# Fitting a minibinder to aminopyrimidine aminohydrolase

Let us begin with a leucine. It sat on a helix of our target, aminopyrimidine aminohydrolase from Bacilli, in a small hydrophobic patch ringed largely by acidic side chains.

Here is the target: MKFSQRLVTELKPIWEANHHHPFVQELADGTLDIEKFKFYMVQDYVYLIDYAKLFALGAIKATDLAVEGKFAELLSETLNTEMGLHRAYAKEFGIEEAELENANPTPVTLSYTNYMLSVGQSGGLDKVLVALLPCMWSYNQIGHLLKDTPGAKHPLYSNWVAMYSDDEYTSLTNWTIDLLDEITAGKSEAELKELTEIFKNTTRYEYLFWDMAYNHQDWPKIK

And here is the starting minibinder, 87 residues long: SDDDDAANEELFNLLLRALREARQGGDPSELLDRAFRLLRRMIEANPGSPVLGNVIRKFGRRFKDPEVRRRFREAARELREARRRRQ

Predicted structure:
């Protein structure tokens, strides 16, 4: 059994919880309150800054030049294209560049990004992959689940659905899954259990991220 | 650069709006004309920008209309030629 197939089987309840979260369901229905999506977009921009650093760690920890080159490309695309696309898309919601650039992470965003970076720094390429893959893989699944829903035709939300269901993103997701399966082949049960816990925690943070945006969870006001 | 960032974001906005128009059964032609004129100016001004190749590849795959896809392939050729002239 490939490690990726094991992860799908073991983590089915949290995967399904993510897909059935009210944020994702209302996005699918085209009924999601625009203020919740705007909250998500601002925090996702902050998240993406640190997520990009996982691609840098992937390049450092790769032992194959082709893999190293791929991570370098992903880092460059994220910093030079994806962040600009995010800003342009956010502007369609009335979110100006200054708001994105000056945004501070919520407790959920800060905890999630710090967890991923801590894990990614602590071990080999395997830990980088299980830290970054839950976001990438879940988004690709949600994108495909939503492509035939009212959300896919919504004037604003349709771009999100298209972005995460397109062939390029799907190909990247599959490449990353195949790489994980390749580098985990032959690992001990103890090693696989550790990697499973990291993947599980990152998937839990995905759920918390939807929940944060849906409920506008931020730092408490302190007088 | 701030000028490059502003041009990039204008290009992204035009292409995102064009995609939305196309998906809703509307006519994206005028938005696409503006986007390709801007893209051509950007290729002339700074063909070394990694954004240009990324944009052409990402958006070229997202439009279903064969004529729009042809325009993206032409832009890719123009970008390669501009890069060769630079060095």
């Amino acid at each position: 059994m490939k490690f990726s197939q094991r992860l799908v089987t073991e983590l089915k309840p949290i995967w399904e919880a993510n897909h059935h979260h009210p944020f994702v369901q209302e996005l699918a229905d085209g009924t999601l309150d625009i203020e919740k999506f705007k909250f998500y977009m601002v925090q996702d921009y902050v998240y993406l800054i640190d997520y990009a650093k996982l691609f840098a760690l992937g390049a450092i920890k790769a032992t194959d030049l082709a893999v190293e080159g791929k991570f370098a490309e992903l880092l460059s695309e994220t910093l030079n294209t994806e962040m600009g696309l995010h800003r342009a898309y956010a502007k369609e919601f009335g979110i100006e560049e200054a708001e994105l650039e000056n945004a501070n992470p919520t407790p959920v965003t800060l905890s999630y990004t710090n967890y991923m970076l801590s894990v990614g720094q602590s071990g080999g390429l395997d830990k980088v992959l299980v830290a970054l893959l839950p976001c990438m893989w879940s988004y690709n699944q949600i994108g495909h689940l939503l492509k035939d829903t009212p959300g896919a035709k919504h004037p604003l939300y349709s771009n999100w659905v298209a972005m995460y269901s397109d062939d390029e993103y799907t190909s990247l997701t599959n490449w990353t899954i195949d790489l994980l399966d390749e580098i985990t082949a032959g690992k001990s049960e103890a090693e696989l259990k550790e990697l499973t816990e990291i993947f599980k925690n990152t998937t839990r943070y995905e759920y918390l991220f939807w929940d944060m945006a849906y409920n506008h969870q931020d730092w408490p006001k302190i007088k | 650069s701030d000028d490059d960032d502003a041009a990039n974001e204008e290009l992204f906005n035009l292409l995102l709006r064009a995609l939305r128009e196309a998906r809703q059964g509307g006519d994206p032609s005028e938005l696409l004309d503006r986007a390709f004129r801007l893209l051509r100016r950007m290729i002339e001004a700074n063909p070394g920008s990694p954004v240009l190749g990324n944009v052409i590849r990402k958006f070229g795959r997202r439009f279903k209309d064969p004529e729009v896809r042809r325009r993206f392939r032409e832009a890719a050729r123009e970008l390669r030629e501009a890069r060769r002239r630079r060095q």

All the structures and outcomes that follow came from computation, and none was measured in an experiment.

That leucine was the target's Leu85. The binder met it with Phe12 from helix 1 and Phe59 from helix 3, while charged side chains paired up around the edges. Each variant was built on the best design so far and compared with it, and every edit was to the binder.

## Leucine in place of Phe12, asparagine in place of Arg23

Under the Leu12 and Asn23 variant, interaction with the target was predicted to be strongly disfavoured. Phe12 had covered the target's Gly84, Leu85 and Ala88, whereas Arg23, further along helix 1, only grazed the surface. The variant could not be placed reliably. Losing the broad ring seemed the likelier cause, though neither edit was tried alone.

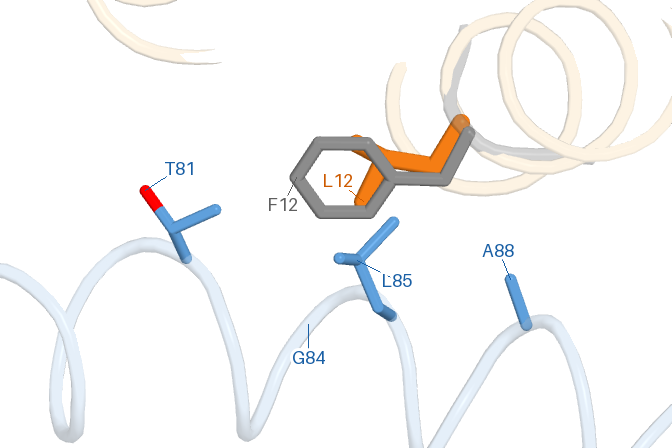
Leucine in place of Phe12, with the old side chain gray, the new one orange, and the target's Thr81, Gly84, Leu85 and Ala88 blue. Dashes in these pictures mark polar contacts in a single prediction; a bond that most other predictions lack is treated as absent in the text.

## Asparagine in place of Arg57

Introducing Asn57 lowered predicted binding. From helix 3, the arginine had formed salt bridges with the target's Glu77 and Glu168. No dependable pose emerged, but a short, neutral amide presumably could not replace those pairings.

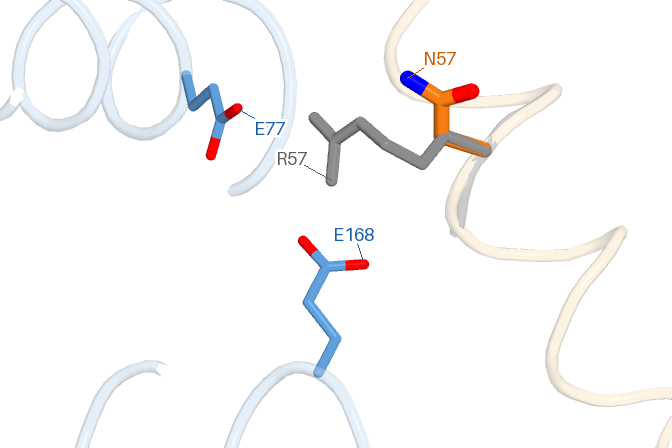
Asparagine in place of Arg57, laid onto the earlier design's pose beside the target's Glu77 and Glu168.

## Tyrosine in place of Leu19, alanine in place of Arg20

So, Tyr19 with Ala20 versus the starting design: the variant was predicted to bind far tighter, and both helix 1 edits were kept. Leu19 had made no lasting contact, while tyrosine lay against the target's Ser158, Asn159 and Ala162. Alanine gave up Arg20's salt bridge to the target's Glu92 and its hydrogen bond to the backbone of target Pro155.

The neighbours responded too. Binder Asn13 now hydrogen-bonded to that glutamate, and binder Leu16 gained packing against the target's Leu85 and a backbone hydrogen bond to its Asn159. Together, the edits may have let the helix settle more snugly.

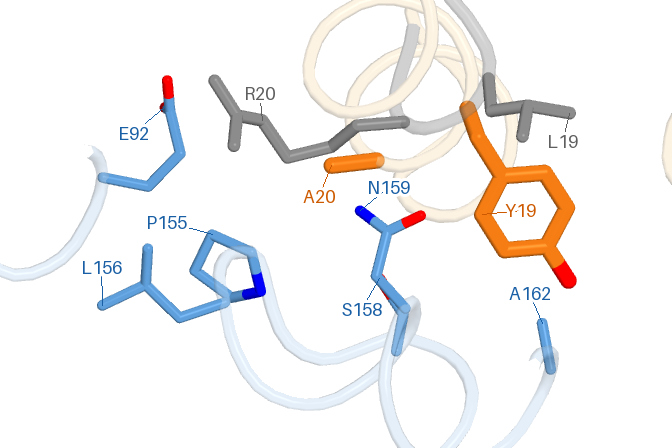
Tyrosine in place of Leu19 and alanine in place of Arg20, near the target's Glu92, Pro155, Ser158, Asn159 and Ala162.

## Arginine in place of Asp5

With Arg5, the modelled interaction was favoured, and the edit was carried forward. Early in helix 1, aspartate had found no steady partner. Arginine reached the target's Glu97 and Glu101, and those salt bridges apparently outweighed repulsion from the target's nearby Arg87.

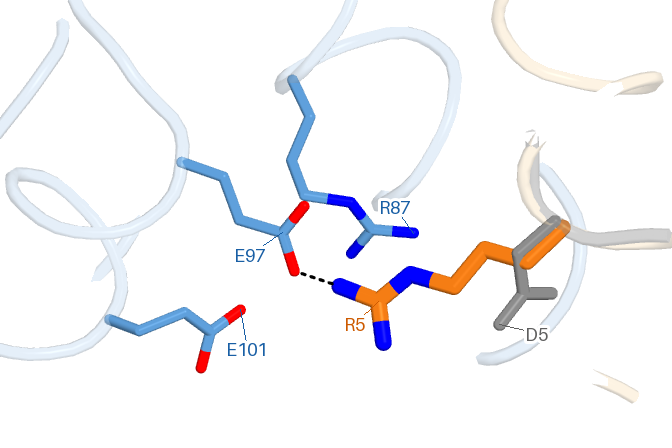
Arginine in place of Asp5, with the target's Arg87, Glu97 and Glu101.

## Leucine in place of Tyr19, alanine in place of Gln24

Restoring Leu19 and introducing Ala24 sharply lowered computed binding. Leucine merely brushed the target's Asn159, and alanine lost glutamine's contact with the target's Pro155. Binder Arg23 and Arg62 also lost packing. This supported a role for the tyrosine ring without isolating it.

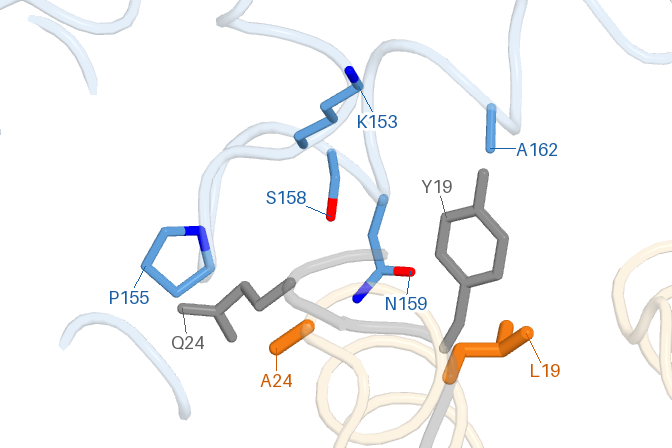
Leucine in place of Tyr19 and alanine in place of Gln24, near the target's Pro155, Ser158, Asn159 and Ala162.

## Phenylalanine in place of Leu16, asparagine in place of Gln24, proline in place of Arg62

Against the best design so far, the Phe16, Asn24 and Pro62 variant was expected to bind far more weakly. Phenylalanine kept leucine's contacts and even reached the target's Met163. But proline, in the loop after helix 3, lost a salt bridge to the target's Asp166, and asparagine scarcely reached the target's Pro155. Binder Tyr19 and Arg23 lost packing as well, so the blame could not be assigned to one edit.

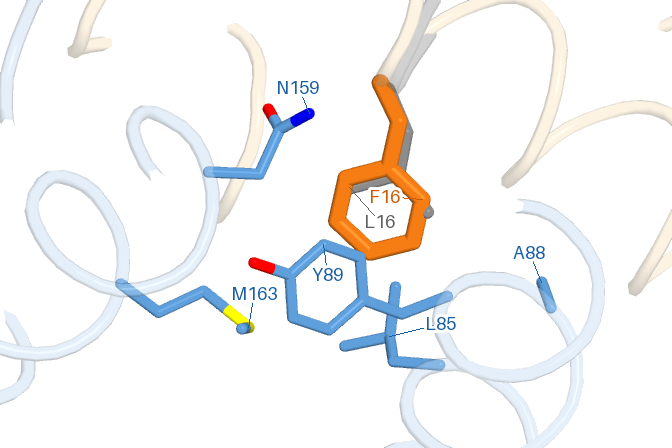
Phenylalanine in place of Leu16, among the target's Leu85, Ala88, Tyr89, Asn159 and Met163.

## Aspartate in place of both Arg5 and Glu9, alanine in place of Gln24

Under the Asp5, Asp9 and Ala24 variant, the predicted interaction was disfavoured. Asp9 still paired with the target's Arg87, but the bridges to the target's Glu97 and Glu101 vanished, as did the contact with its Pro155. The result fitted the earlier preference for arginine at binder position 5.

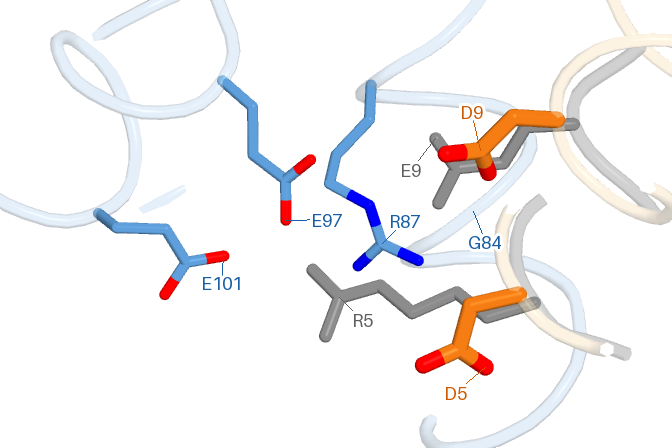
Aspartate in place of both Arg5 and Glu9, near the target's Arg87, Glu97 and Glu101.

## Serine in place of Asn13, alanine in place of Arg23, arginine in place of Lys58

Introducing Ser13, Ala23 and Arg58 raised predicted binding, and all three stayed. Serine preserved the hydrogen bond to the target's Glu92, while alanine surrendered one to the backbone of target Ala152, along with nearby packing. On helix 3, Arg58 kept lysine's bridge to the target's Glu82, but left target Thr81 and Glu168 and paired with target Asp166. Arginine's broad charged tip may have suited that acidic cluster, though the gain belonged to the edits as a group.

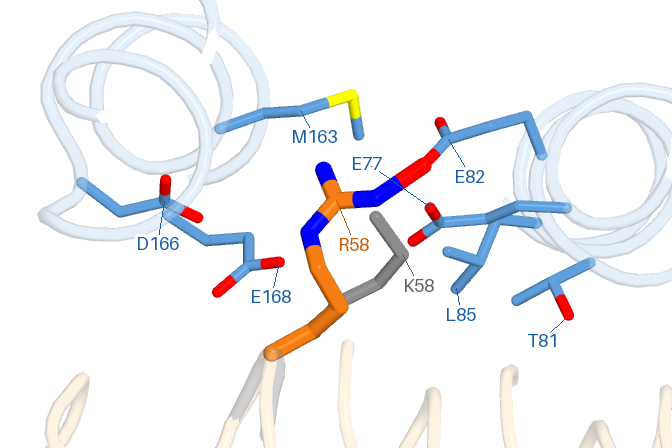
Arginine in place of Lys58, with target residues including Thr81, Glu82, Asp166 and Glu168.

## Tryptophan in place of Glu9

So, Trp9 versus the best design so far: the variant bound far more weakly in the prediction. Glutamate had rested against the target's Arg87 and paired with its charge. Without a trustworthy pose, we could only suspect the lost salt bridge, the ring's bulk, or both.

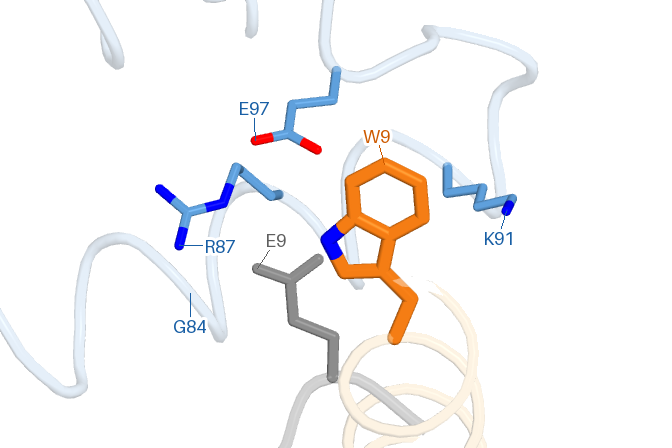
Tryptophan in place of Glu9, near the target's Gly84, Arg87, Lys91 and Glu97.

## Threonine in place of Leu16, alanine in place of Arg17

With Thr16 and Ala17, the computed interaction was heavily disfavoured. In the middle of helix 1, threonine held on to the target's Asn159 but no longer reached its Ala88 and Tyr89. Alanine lost arginine's contact with the target's Glu92. The shorter side chains probably left this surface poorly covered.

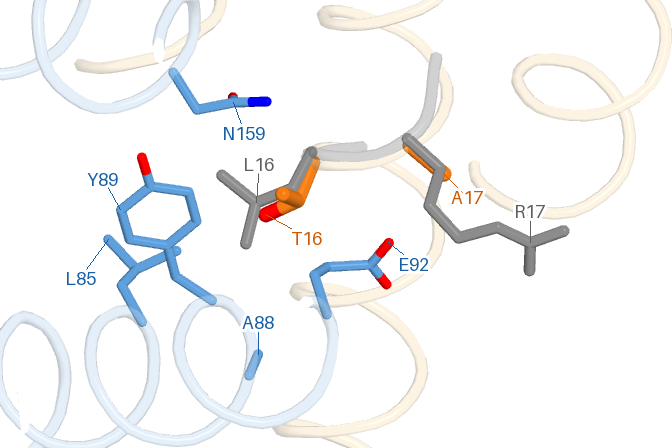
Threonine in place of Leu16 and alanine in place of Arg17, facing the target's Ala88, Tyr89, Glu92 and Asn159.

## Aspartate in place of Phe59

Introducing Asp59 greatly lowered expected binding. The phenylalanine had leaned on our opening leucine, the target's Leu85. The variant found no convincing pose, plausibly because a carboxylate pays dearly for shedding water beside a hydrophobic side chain.

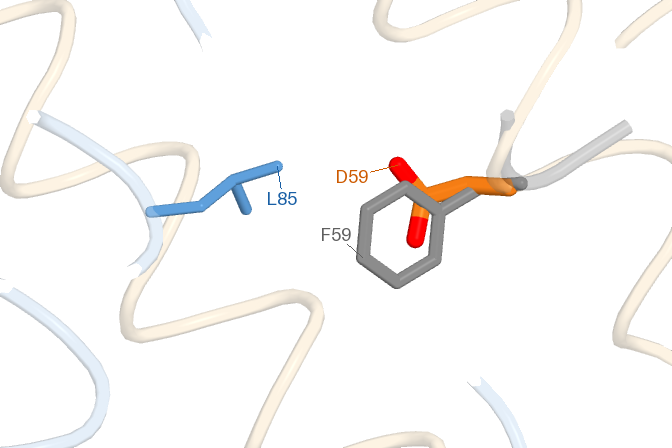
Aspartate in place of Phe59, laid onto the earlier design's pose beside the target's Leu85.

## Asparagine in place of Phe12, methionine in place of Arg57

Set against the best design so far, Asn12 with Met57 was predicted to bind much more weakly. Gone were the ring that covered the target's Thr81, Gly84, Leu85 and Ala88, and the charge that met its Glu77 and Glu168. Either loss could have mattered, and the modelled complex was too uncertain to say more.

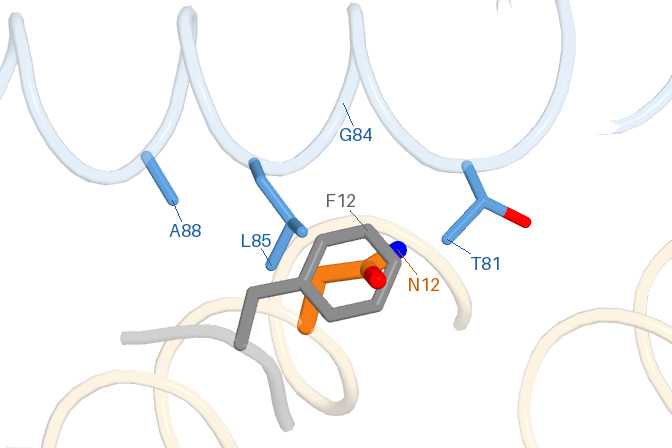
Asparagine in place of Phe12, with the target's Thr81, Gly84, Leu85 and Ala88.

## Histidine in place of Glu9, aspartate in place of Gln24

Under the His9 and Asp24 variant, the modelled interaction was disfavoured. Histidine touched the target's Ala88 instead of pairing with its Arg87, and aspartate lost the contact with its Pro155. The new packing apparently did not repay those losses.

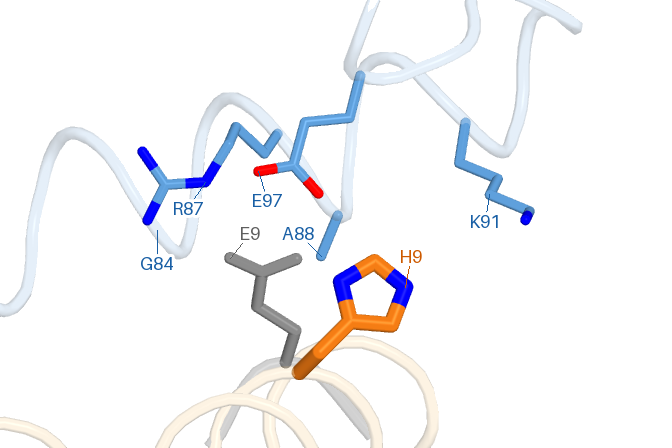
Histidine in place of Glu9, near the target's Arg87, Ala88 and Glu97.

## Serine in place of Val51

Introducing Ser51 left predicted binding essentially intact, and the edit was not adopted. Valine, on helix 3, had rested on the target's Asn80. Serine hydrogen-bonded to that residue's backbone and to target Thr81, which lost its contact with binder Phe12. It looked like an even trade of packing for polar bonds.

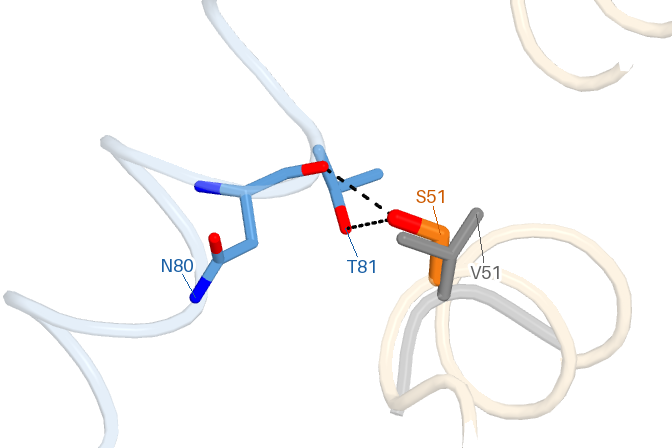
Serine in place of Val51, beside the target's Asn80 and Thr81.

## Tyrosine in place of Asn54, histidine in place of Arg57, methionine in place of Phe59

So, Tyr54, His57 and Met59 versus the best design so far: the two designs were expected to bind about equally, and the earlier one stayed. Histidine lost arginine's salt bridges, and binder Arg5 and Arg61 lost charge pairings too. Tyrosine gave up a hydrogen bond to the target's Thr81 but spread onto its Glu82 and Leu85, while methionine still touched that leucine. The broader packing may have made up the difference.

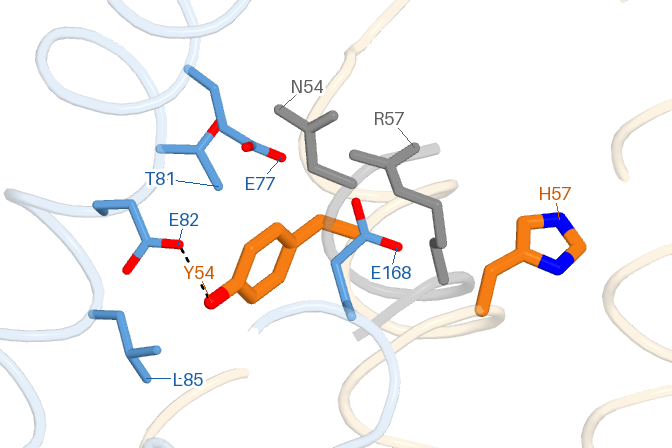
Tyrosine in place of Asn54 and histidine in place of Arg57, near the target's Glu77, Thr81, Glu82, Leu85 and Glu168.

## Tryptophan in place of Glu9, threonine in place of Leu16

With Trp9 and Thr16, interaction was predicted to be strongly disfavoured. The edits removed the acid facing the target's Arg87 and the leucine covering its Ala88 and Tyr89, and no clear binding arrangement emerged. Tryptophan alone had already been very costly, so this told us little about threonine.

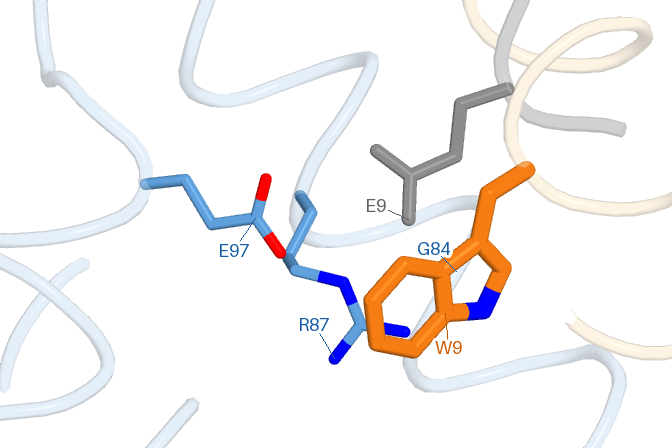
Tryptophan in place of Glu9, with the target's Gly84, Arg87 and Glu97.

## Alanine in place of Leu16, leucine in place of both Ala20 and Phe59

Introducing Ala16, Leu20 and Leu59 steeply lowered computed binding. Positions 16 and 59 shrank over the hydrophobic patch, while position 20 grew near the target's Pro155, Ser158 and Asn159. Gaps and crowding were both possible, but there was no reliable structure to distinguish them.

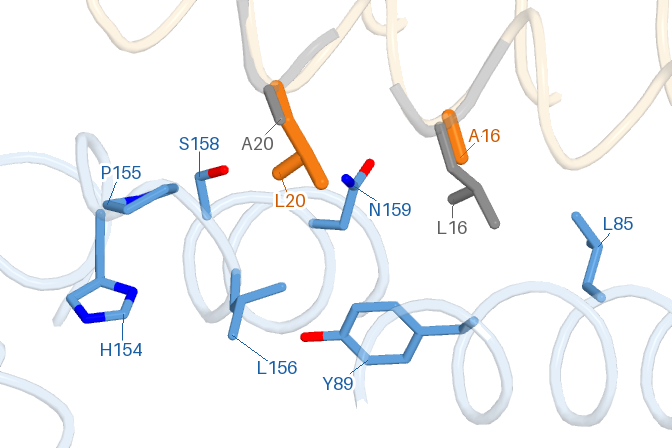
Alanine in place of Leu16 and leucine in place of Ala20, laid onto the earlier design's pose near the target's Leu85, Tyr89, Pro155 and Asn159.

## The final design and what this target wanted

The best design overall was the variant that brought in Ser13, Ala23 and Arg58, on top of Arg5, Tyr19 and Ala20. It was predicted to bind far better than the start, with a confidently modelled interface.

Here is its sequence: SDDDRAANEELFSLLLRAYAEAAQGGDPSELLDRAFRLLRRMIEANPGSPVLGNVIRRFGRRFKDPEVRRRFREAARELREARRRRQ

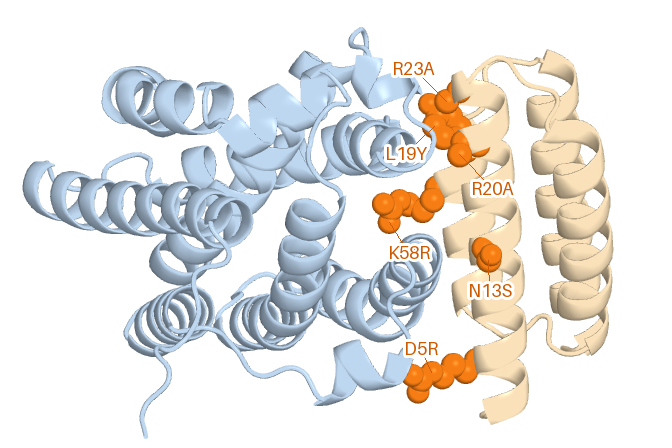
The whole final complex, with the target pale blue, the binder pale orange, and side chains that differ from the start as orange spheres.

What should you take away? At the centre, the predictions favoured substantial hydrophobic side chains, the binder's Phe12, Leu16 and Phe59, over the patch formed by the target's Leu85, Ala88 and Tyr89. Beside it, they favoured a tyrosine at binder position 19, accompanied by a small alanine at 20, against the target's Ser158, Asn159 and Ala162.

Around the rim, they favoured complementary charge. Binder Arg5 met the target's Glu97 and Glu101, binder Arg57 its Glu77 and Glu168, and binder Arg58 its Glu82 and Asp166. Binder position 9 did best with an acid facing the target's Arg87.

Helix 3 allowed some freedom, accepting serine at 51, and even the loss of Arg57 when Tyr54 and Met59 came with it. The things to avoid, on these predictions, were a negative charge at binder position 59, a bulky neutral ring at 9, and removing the charge at 57 with nothing in return. Every variant that shrank Phe12, Leu16, Tyr19 or Gln24 also fared worse, although each of those carried other edits too.